# Reshaping a nanobody against a bacterial TfoX/Sxy family protein

The surface that the starting nanobody covers on this bacterial TfoX/Sxy family protein runs from the end of a helix across short loops and strands. It combines charged side chains with glycines that leave the backbone exposed.

Target sequence: MDTAERYATVVKALRRSRGVTTDAKGGFGTGALKTNDRIFAMLASGDRFVVKLPRSRVDALVDAGEGERYDPRHDGRLMKEWLVVGSRDGARWLALAKEALQFVRG

Starting nanobody: QVQLVESGGGSVQAGGSLRLSCAASGNIFSLYGVGWFRQAPGKEREGVAALNPRSGLTYYADSVKGRFTVSLDNAKNTVYLQMNSLKPEDTALYYCAARLRPSGKYRLSSSAYDYWGQGTQVTVSA

Modelled complex:
């Protein structure tokens, strides 16, 4: 399953959740997932699935080998509350997107 | 200490394929990154591809995207660089490098890496 298909699965699972929006028109996961007009998960450039989590949670997941800190400009300026989710376990994508929804929702 | 040994270099005609190997002396899952770099005559060393063995995430230079694939063989403690559709511009000395700690540095930056192999030559003729 390629990255776009895996992301589309996450979008399909979460777009029914209360307060979740996306500008994607059904199908292939083209928009960021938002709650309260804030992005909590998206497929970023370079086929990277990124989720917004508290800094301490990002630190823990990186230490556990579940992802890496997000560097959107490839210049070493790391986002402290964004995780690039690892590719080893696709089931973790939905689980971490749900954590991100909870975090951003408040 | 981590020792890295590259192999698999050689000469090939344009359009051909080669697979480079980087064998590591320690447990490859203790590494935060394995990178492939290359240096052509008269040019600066540049990052080609990298893999984080812990997360499975991979990184590619735009010039090789779609043609090169980095992969891991855990049983052999080895990272591979599969190079397809080779071009004369791919001619270079190819190095394997290892990153031992989490870092904020870009994965294709040579400064992100602590240990380096001696390199293996790849020559692509027109």
């Amino acid at each position: 399953m390629d990255t776009a298909e895996r992301y589309a699965t996450v979008v399909k699972a979460l777009r029914r959740s209360r307060g979740v929006t996306t500008d994607a028109k059904g199908g292939f996961g083209t928009g960021a997932l938002k709650t309260n007009d804030r992005i909590f998960a998206m497929l970023a450039s370079g086929d990277r699935f990124v989720v917004k989590l508290p800094r301490s949670r990002v630190d823990a997941l990186v230490d556990a080998g579940e992802g890496e800190r997000y560097d959107p400009r490839h210049d070493g300026r790391l986002m402290k509350e964004w995780l690039v989710v690892g590719s080893r376990d696709g089931a973790r994508w939905l689980a971490l997107a749900k954590e991100a929804l909870q975090f951003v929702r408040g | 200490q981590v020792q890295l040994v590259e192999s698999g270099g050689g000469s090939v005609q344009a359009g051909g394929s080669l697979r480079l190997s980087c064998a590591a002396s320690g447990n490859i899952f203790s590494l935060y990154g394995v990178g492939w770099f290359r240096q052509a005559p008269g040019k600066e060393r540049e990052g080609v591809a990298a893999l984080n063995p812990r997360s499975g995430l991979t990184y590619y230079a735009d010039s090789v995207k779609g043609r090169f694939t980095v992969s891991l063989d855990n049983a052999k403690n080895t990272v591979y660089l599969q190079m397809n559709s080779l071009k004369p511009e791919d001619t270079a000395l190819y190095y394997c490098a290892a990153r031992l700690r989490p870092s904020g540095k870009y994965r294709l930056s040579s400064s992100a890496y602590d240990y380096w192999g001696q390199g293996t030559q790849v020559t692509v003729s027109a």

Every structure and outcome here is a computational prediction of the interface, not a laboratory measurement. Residues are numbered sequentially along each chain, without an antibody numbering scheme, and all swaps are made in the binder.

## Round 1

The pair p.Pro53Thr/p.Arg54Tyr alters CDR2, where the Pro53 backbone hydrogen-bonds to target Arg88, while Arg54 bonds to the backbone of target Asp63 and rests on Gly65. In the presence of these swaps, predicted binding appears greatly diminished. No reliable pose emerges, and the starting design stays. Losing proline's rigidity or arginine's reach could be responsible.

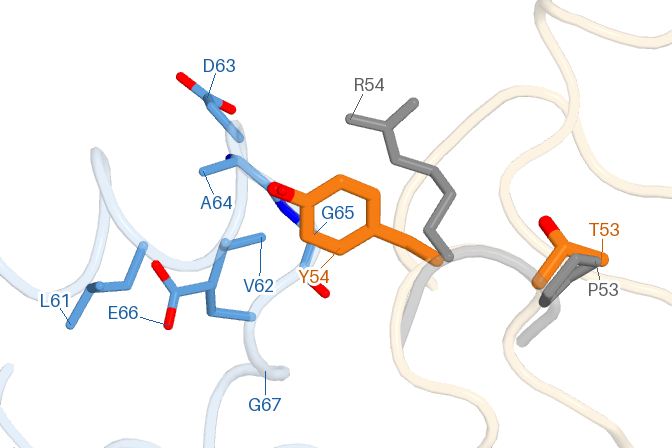
The p.Pro53Thr/p.Arg54Tyr variant overlaid on the earlier pose near target Asp63 and Gly65, with old side chains gray, new ones orange and target residues blue. Each close-up shows one of several predicted models, with close polar atoms joined by dashes; the discussion ignores those that don't recur across predictions.

## Round 2

In p.Thr58Asp/p.Lys105Trp, the outgoing CDR2 threonine grazes target Arg48, and the CDR3 lysine has no lasting contact. On a first computed look, the pair seems to help binding, and it is carried forward. Asp58 forms a salt bridge and a backbone hydrogen bond with Arg48, while Trp105 only brushes target Leu78. Charge pairing is the likelier explanation, although neighbouring contacts also shift.

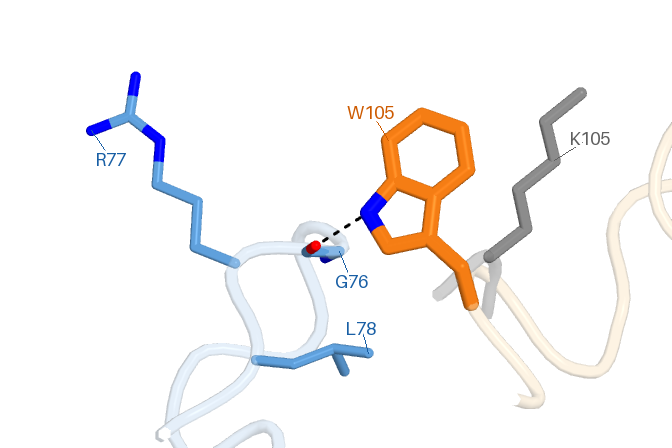
The p.Lys105Trp swap beside target Gly76, Arg77 and Leu78.

## Round 3

The swaps p.Tyr59Gly/p.Tyr106Leu remove two rings. Tyr59 in CDR2 lies against target Glu68 and hydrogen-bonds to it; Tyr106 in CDR3 lies on target Asp75 and Gly76, bonding to the Asp75 backbone. Binding-wise, the variant is predicted to be impaired, and it is dropped. Gly59 holds no steady contact, and Leu106 scarcely reaches Glu68. The salt bridges from binder Asp58 and Arg107 also disappear, suggesting a wider loosening.

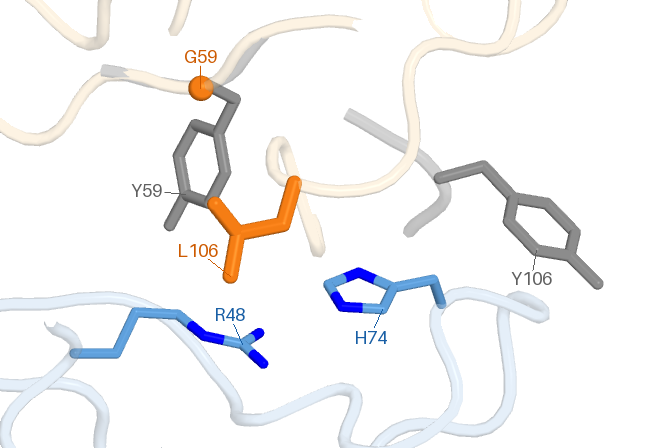
The p.Tyr59Gly/p.Tyr106Leu swaps near target Arg48 and His74, with the old binder overlaid on the new pose.

## Round 4

With p.Tyr59His/p.Tyr106Asn, the same tyrosines, facing target Glu68 and Asp75/Gly76 respectively, receive polar replacements. As long as these are included, the binder is expected to track the best design so far closely, and they are not adopted. His59 preserves the hydrogen bond to Glu68, whereas Asn106 makes no stable contact. Tyr106 thus looks dispensable, and the previous round's loss more probably arose at position 59.

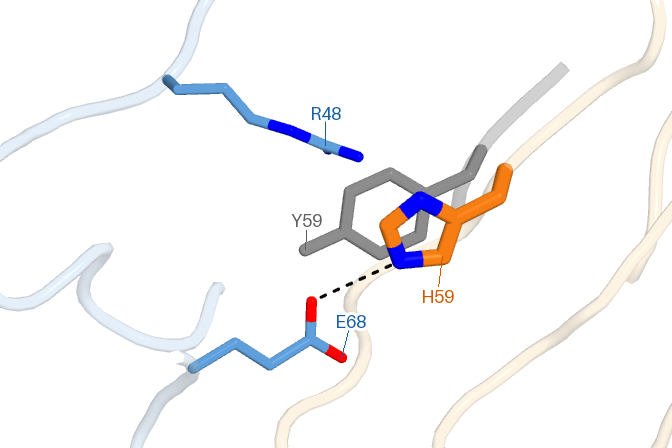
The p.Tyr59His swap beside target Arg48 and Glu68.

## Round 5

The pair p.Tyr32Phe/p.Ser55Glu changes a CDR1 tyrosine bonded to the backbone of target Asp63 and a CDR2 serine that pairs backbone to backbone with target Ser87. Modelled binding trails far behind that of the best design so far, and the variant is discarded. It has no dependable pose. Phenylalanine lacks the bonding hydroxyl, and glutamate may crowd a close backbone approach near the acidic target residues Glu66 and Glu68.

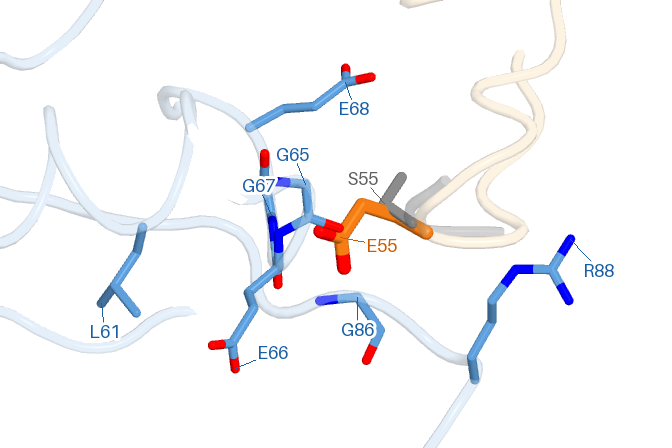
The p.Ser55Glu swap overlaid on the earlier pose near target Glu66, Glu68 and Arg88.

## Round 6

In p.Phe29Leu/p.Asn52Met, the original CDR1 phenylalanine leans on target Arg88, and the CDR2 asparagine touches and hydrogen-bonds to target Glu68. By prediction, these swaps may render the binder much more potent at binding the target, and both are kept.

Leu29 only skims Arg88, and Met52 lies against Glu68 without a hydrogen bond, so the direct contacts do not explain the gain. The loops may settle more favourably: binder Tyr32 moves its hydrogen bond to the backbone of target Val62 and covers Gly65, while binder Ser55 meets Glu66.

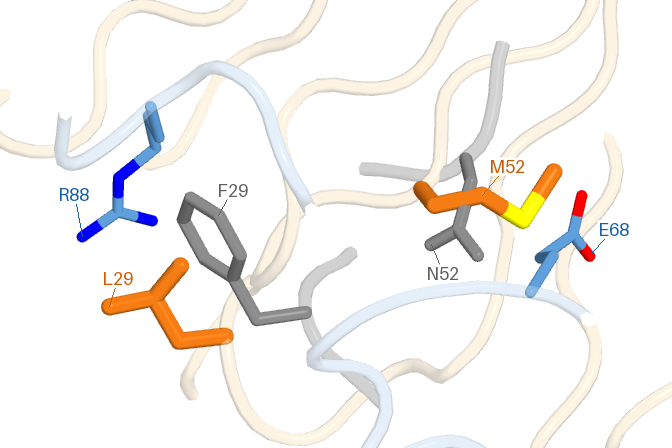
The p.Phe29Leu/p.Asn52Met swaps beside target Arg88 and Glu68.

## Round 7

The swaps p.Tyr32Phe/p.Trp105Tyr affect Tyr32, bonded to target Val62 and resting on Gly65, and Trp105, which now lies across target Asp71, His74 and Gly76. In their presence, computed binding appears diminished, and neither is retained. Tyr105 keeps those neighbours and adds a bond to the His74 backbone. Phe32 touches Asp63 and Gly65 but cannot bond to Val62, making the missing hydroxyl the more plausible cost.

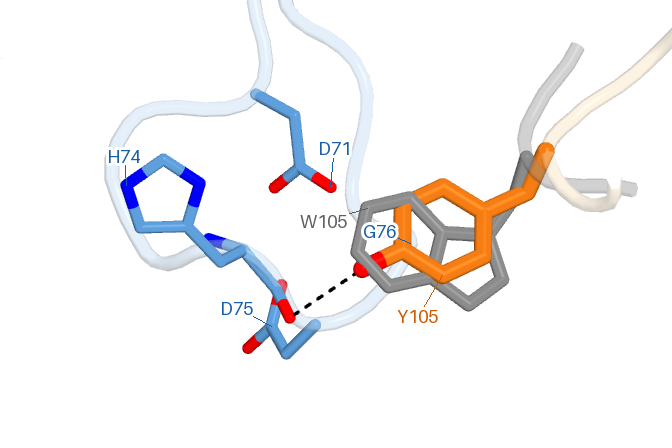
The p.Trp105Tyr swap beside target Asp71, His74 and Gly76.

## Round 8

The pair p.Pro53Gly/p.Leu57Glu replaces the proline whose backbone bonds to target Arg88 and a CDR2 leucine nestled among target Arg48, Gly67, Glu68, Val84 and Gly86. At first pass, it seems to hurt predicted binding severely, and it is set aside. No trustworthy pose is found. Glycine may slacken the loop, while glutamate would bring negative charge into a partly nonpolar site beside Glu68.

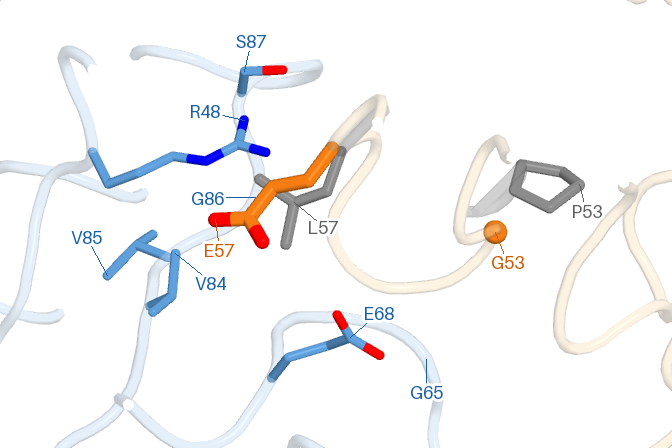
The p.Pro53Gly/p.Leu57Glu variant overlaid on the earlier pose near target Arg48, Glu68 and Val84.

## Round 9

Before p.Ser55Lys/p.Asp58Asn, Ser55 touches target Glu66 and pairs through its backbone with Gly65, Ser87 and Arg88, while Asp58 bridges to target Arg48. In modelled binding, the variant is heavily impaired, and it goes no further. Its placement is unresolved. Asparagine cannot form the salt bridge, and since long side chains of either charge at position 55 have accompanied a lost pose, space there may be limiting.

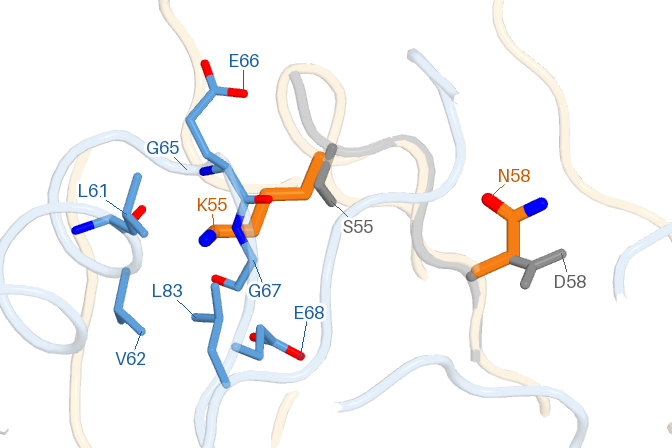
The p.Ser55Lys/p.Asp58Asn variant overlaid on the earlier pose near target Gly65, Glu66 and Glu68.

## Round 10

The swaps p.Arg54Asn/p.Tyr59Lys remove an arginine now bonded to the backbone of target Ala64 and lying on Gly65, and the tyrosine that holds target Glu68. With them included, the binder is expected to underperform the best design so far by a wide margin, so they are rejected. No convincing complex forms. Asparagine may be too short to replace arginine, and lysine, though complementary to Glu68, lacks the ring shared by tyrosine and histidine.

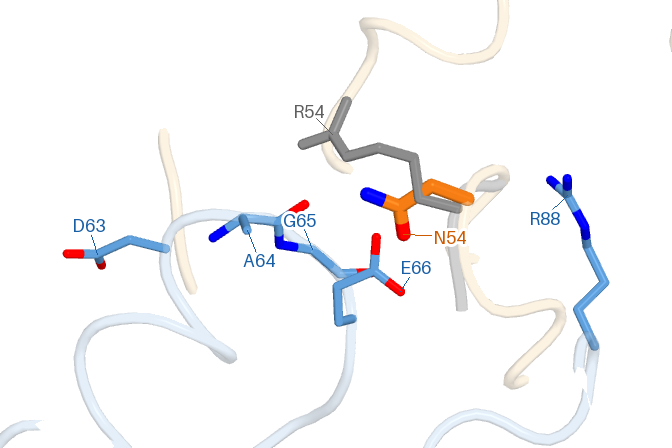
The p.Arg54Asn swap overlaid on the earlier pose near target Ala64 and Gly65.

## Round 11

The pair p.Met52Asn/p.Asp58Thr restores two starting residues, replacing the methionine against target Glu68 and the aspartate paired with target Arg48. Predicted binding falls far below that of the best design so far, which stands. Asn52 regains its hydrogen bond, and Thr58 keeps a backbone bond to Arg48 without the salt bridge. Binder Tyr32 loses Val62 and Gly65, and binder Arg54 slips off Gly65. This suggests that Met52, Asp58 or both help seat the loops.

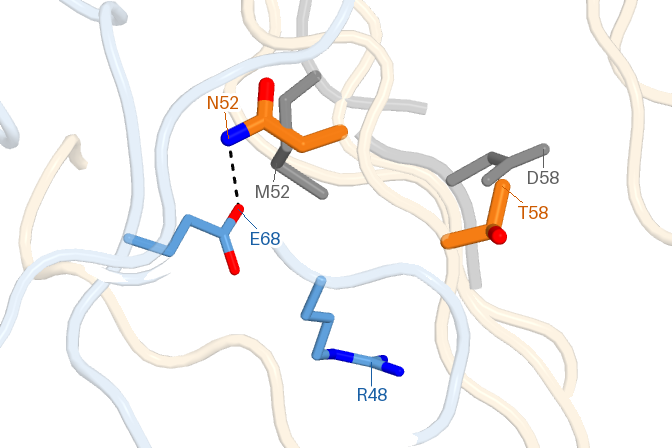
The p.Met52Asn/p.Asp58Thr swaps beside target Glu68 and Arg48.

## Round 12

In p.Leu29Trp/p.Gly56Asp, the outgoing leucine just reaches target Arg88, and the CDR2 glycine bonds through its backbone to target Ser87. The prediction is that the pair may render the binder less potent, and it is not kept. Both new residues press against Arg88, and Asp56 forms a salt bridge with it. However, the Ser87 bond is gone, and binder Trp105 leaves target His74 and Gly76. The new charge pair apparently does not repay the rearrangement.

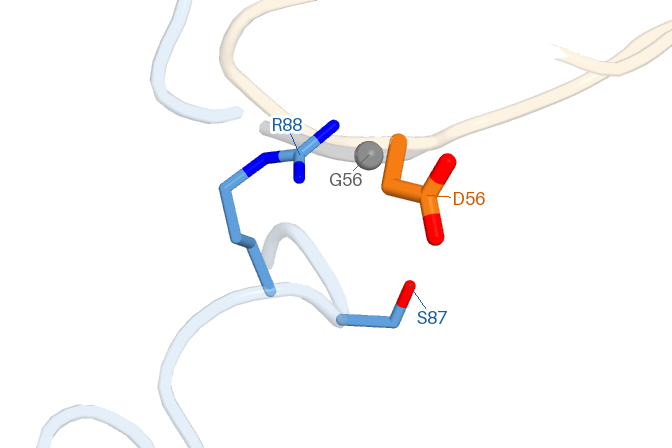
The p.Gly56Asp swap beside target Ser87 and Arg88.

## Round 13

The swaps p.Tyr32Phe/p.Arg107Glu change the tyrosine on target Val62 and Gly65 and the CDR3 arginine that forms a salt bridge with target Glu68. In their presence, modelled binding appears sharply diminished, and both are abandoned. Phe32 touches Val62 and Glu68, while Glu107 places a like charge near Glu68. Binder Arg99 takes up a bridge to Glu68, but Tyr59 loses its bond there. Repulsion probably compounds the loss of the hydroxyl.

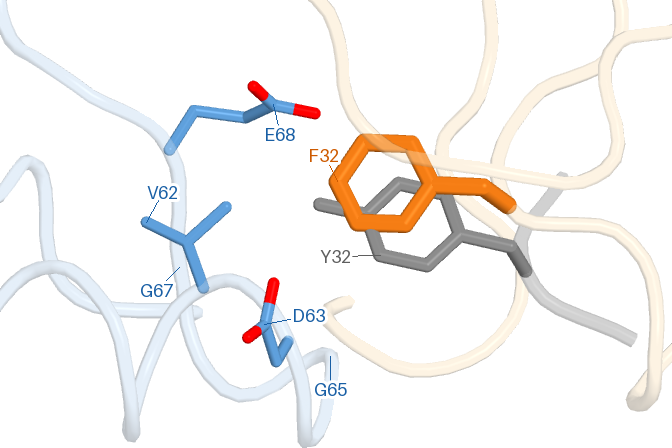
The p.Tyr32Phe swap beside target Val62, Gly65 and Glu68.

## Round 14

The pair p.Arg54Gly/p.Arg107Pro removes the arginines that engage target Ala64/Gly65 and Glu68, respectively. A first reading of the prediction suggests that it hurts binding badly, and the best design so far remains. The variant cannot be placed with any certainty. Neither replacement offers a side-chain hydrogen bond or a positive charge, so both loops may lose their hold on this acidic stretch.

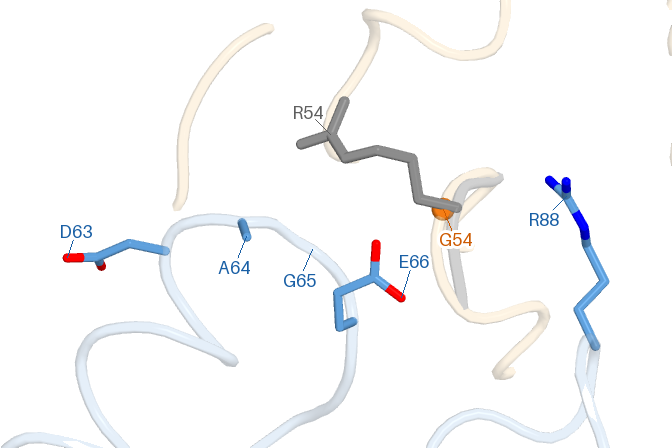
The p.Arg54Gly swap overlaid on the earlier pose near target Asp63, Ala64 and Gly65.

## Round 15

With p.Pro53Leu/p.Asp58Asn, the residues replaced bond through their backbones to target Arg88 and Arg48, respectively, and Asp58 also supplies a salt bridge. Binding-wise, the variant is computed to be strongly impaired, and it is dropped. Both backbone bonds survive, but the bridge does not. Binder Tyr32 drifts toward target Gly67 and Glu68, and binder Arg54 releases Ala64. Charge and loop shape may therefore matter beyond the backbone bonds themselves.

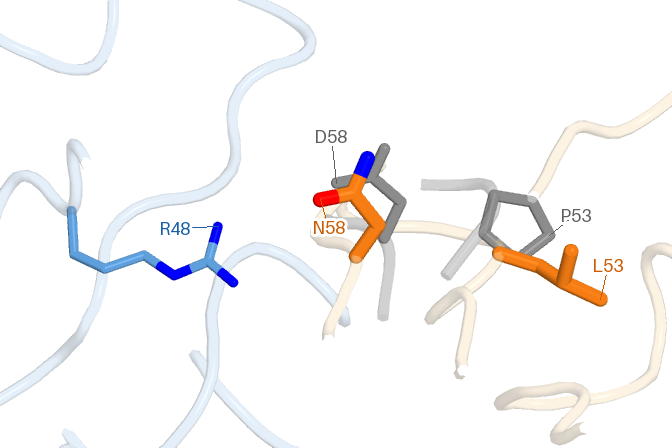
The p.Pro53Leu/p.Asp58Asn swaps, with target Arg48 drawn.

## Round 16

The swaps p.Gly33Asn/p.Gly104Asp add side chains to a CDR1 glycine with no steady contact and a CDR3 glycine that grazes target Glu68 and Leu78. With both included, the binder is expected to outbind the best design so far, and they are carried forward.

Asp104 lies against target Arg69 and Leu78 and forms a salt bridge with Arg69. Binder Pro102 reaches target Asp63, while Trp105 leaves His74 and Gly76. The bridge is the probable benefit, though Asn33, still without lasting contact, could contribute indirectly.

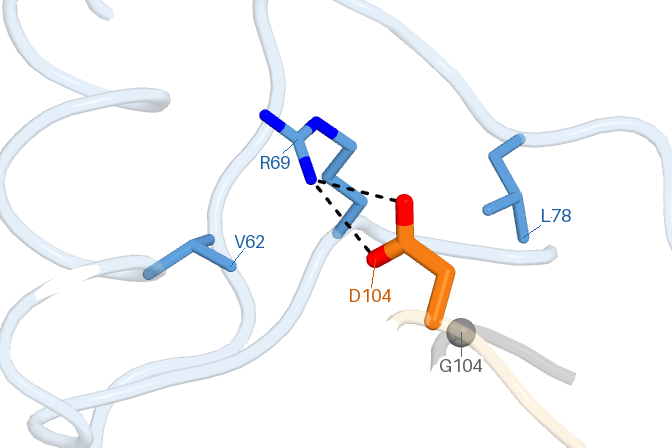
The p.Gly104Asp swap beside target Val62, Arg69 and Leu78.

## Round 17

The pair p.Arg54Gln/p.Gly56Pro replaces the arginine on target Ala64 and Gly65 and the glycine bonded to target Ser87. Its predicted binding trails far behind that of the best design so far, and it is rejected. No credible pose results. Glutamine lacks arginine's charge and length, while proline has no backbone amide hydrogen and may distort the turn.

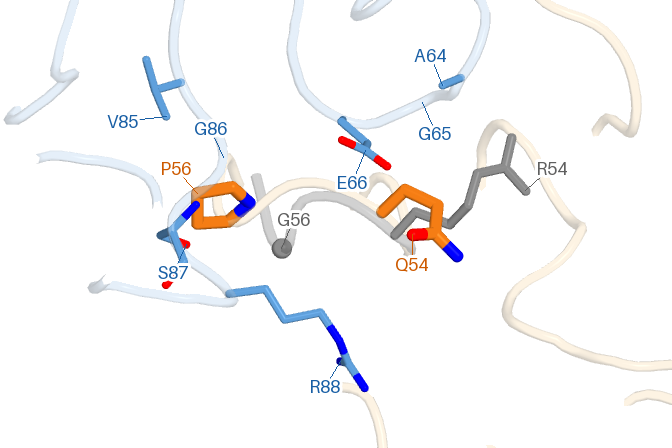
The p.Arg54Gln/p.Gly56Pro variant overlaid on the earlier pose near target Ala64, Gly65 and Ser87.

## What the target asks of a binder

The best design overall comes from round 16 and carries p.Phe29Leu/p.Gly33Asn/p.Asn52Met/p.Thr58Asp/p.Gly104Asp/p.Lys105Trp. Its interface is modelled with confidence, and its predicted binding is far better than that of the starting nanobody.

Final sequence: QVQLVESGGGSVQAGGSLRLSCAASGNILSLYNVGWFRQAPGKEREGVAALMPRSGLDYYADSVKGRFTVSLDNAKNTVYLQMNSLKPEDTALYYCAARLRPSDWYRLSSSAYDYWGQGTQVTVSA

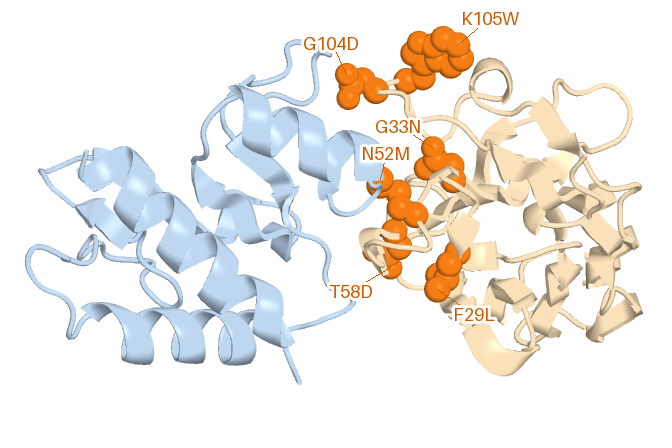
The final complex, with the target pale blue, the binder pale orange and side chains that differ from the start as orange spheres.

Because swaps came in pairs, preferences at single positions remain inferences. The predictions favor a CDR2 that fits closely against the target backbone, with rigid Pro53, long, basic Arg54, and small Ser55 and Gly56. Nonpolar Leu57 sits against target Val84, and Met52 finishes against Gly65. In CDR1, Tyr32 offers a hydroxyl to the backbone of target Val62.

Around this core, the predictions favor matched charges: aspartates at binder positions 58 and 104 for target Arg48 and Arg69, and arginine at 107 for Glu68. Glu68 also suits a hydrogen-bonding ring at 59, either tyrosine or histidine. Positions 105 and 106 appear less important.

The changes to avoid, on these predictions, are replacing Pro53 or Arg54, enlarging positions 55 and 56, neutralizing Asp58, removing the Tyr32 hydroxyl, and bringing acidic side chains close to target Glu68.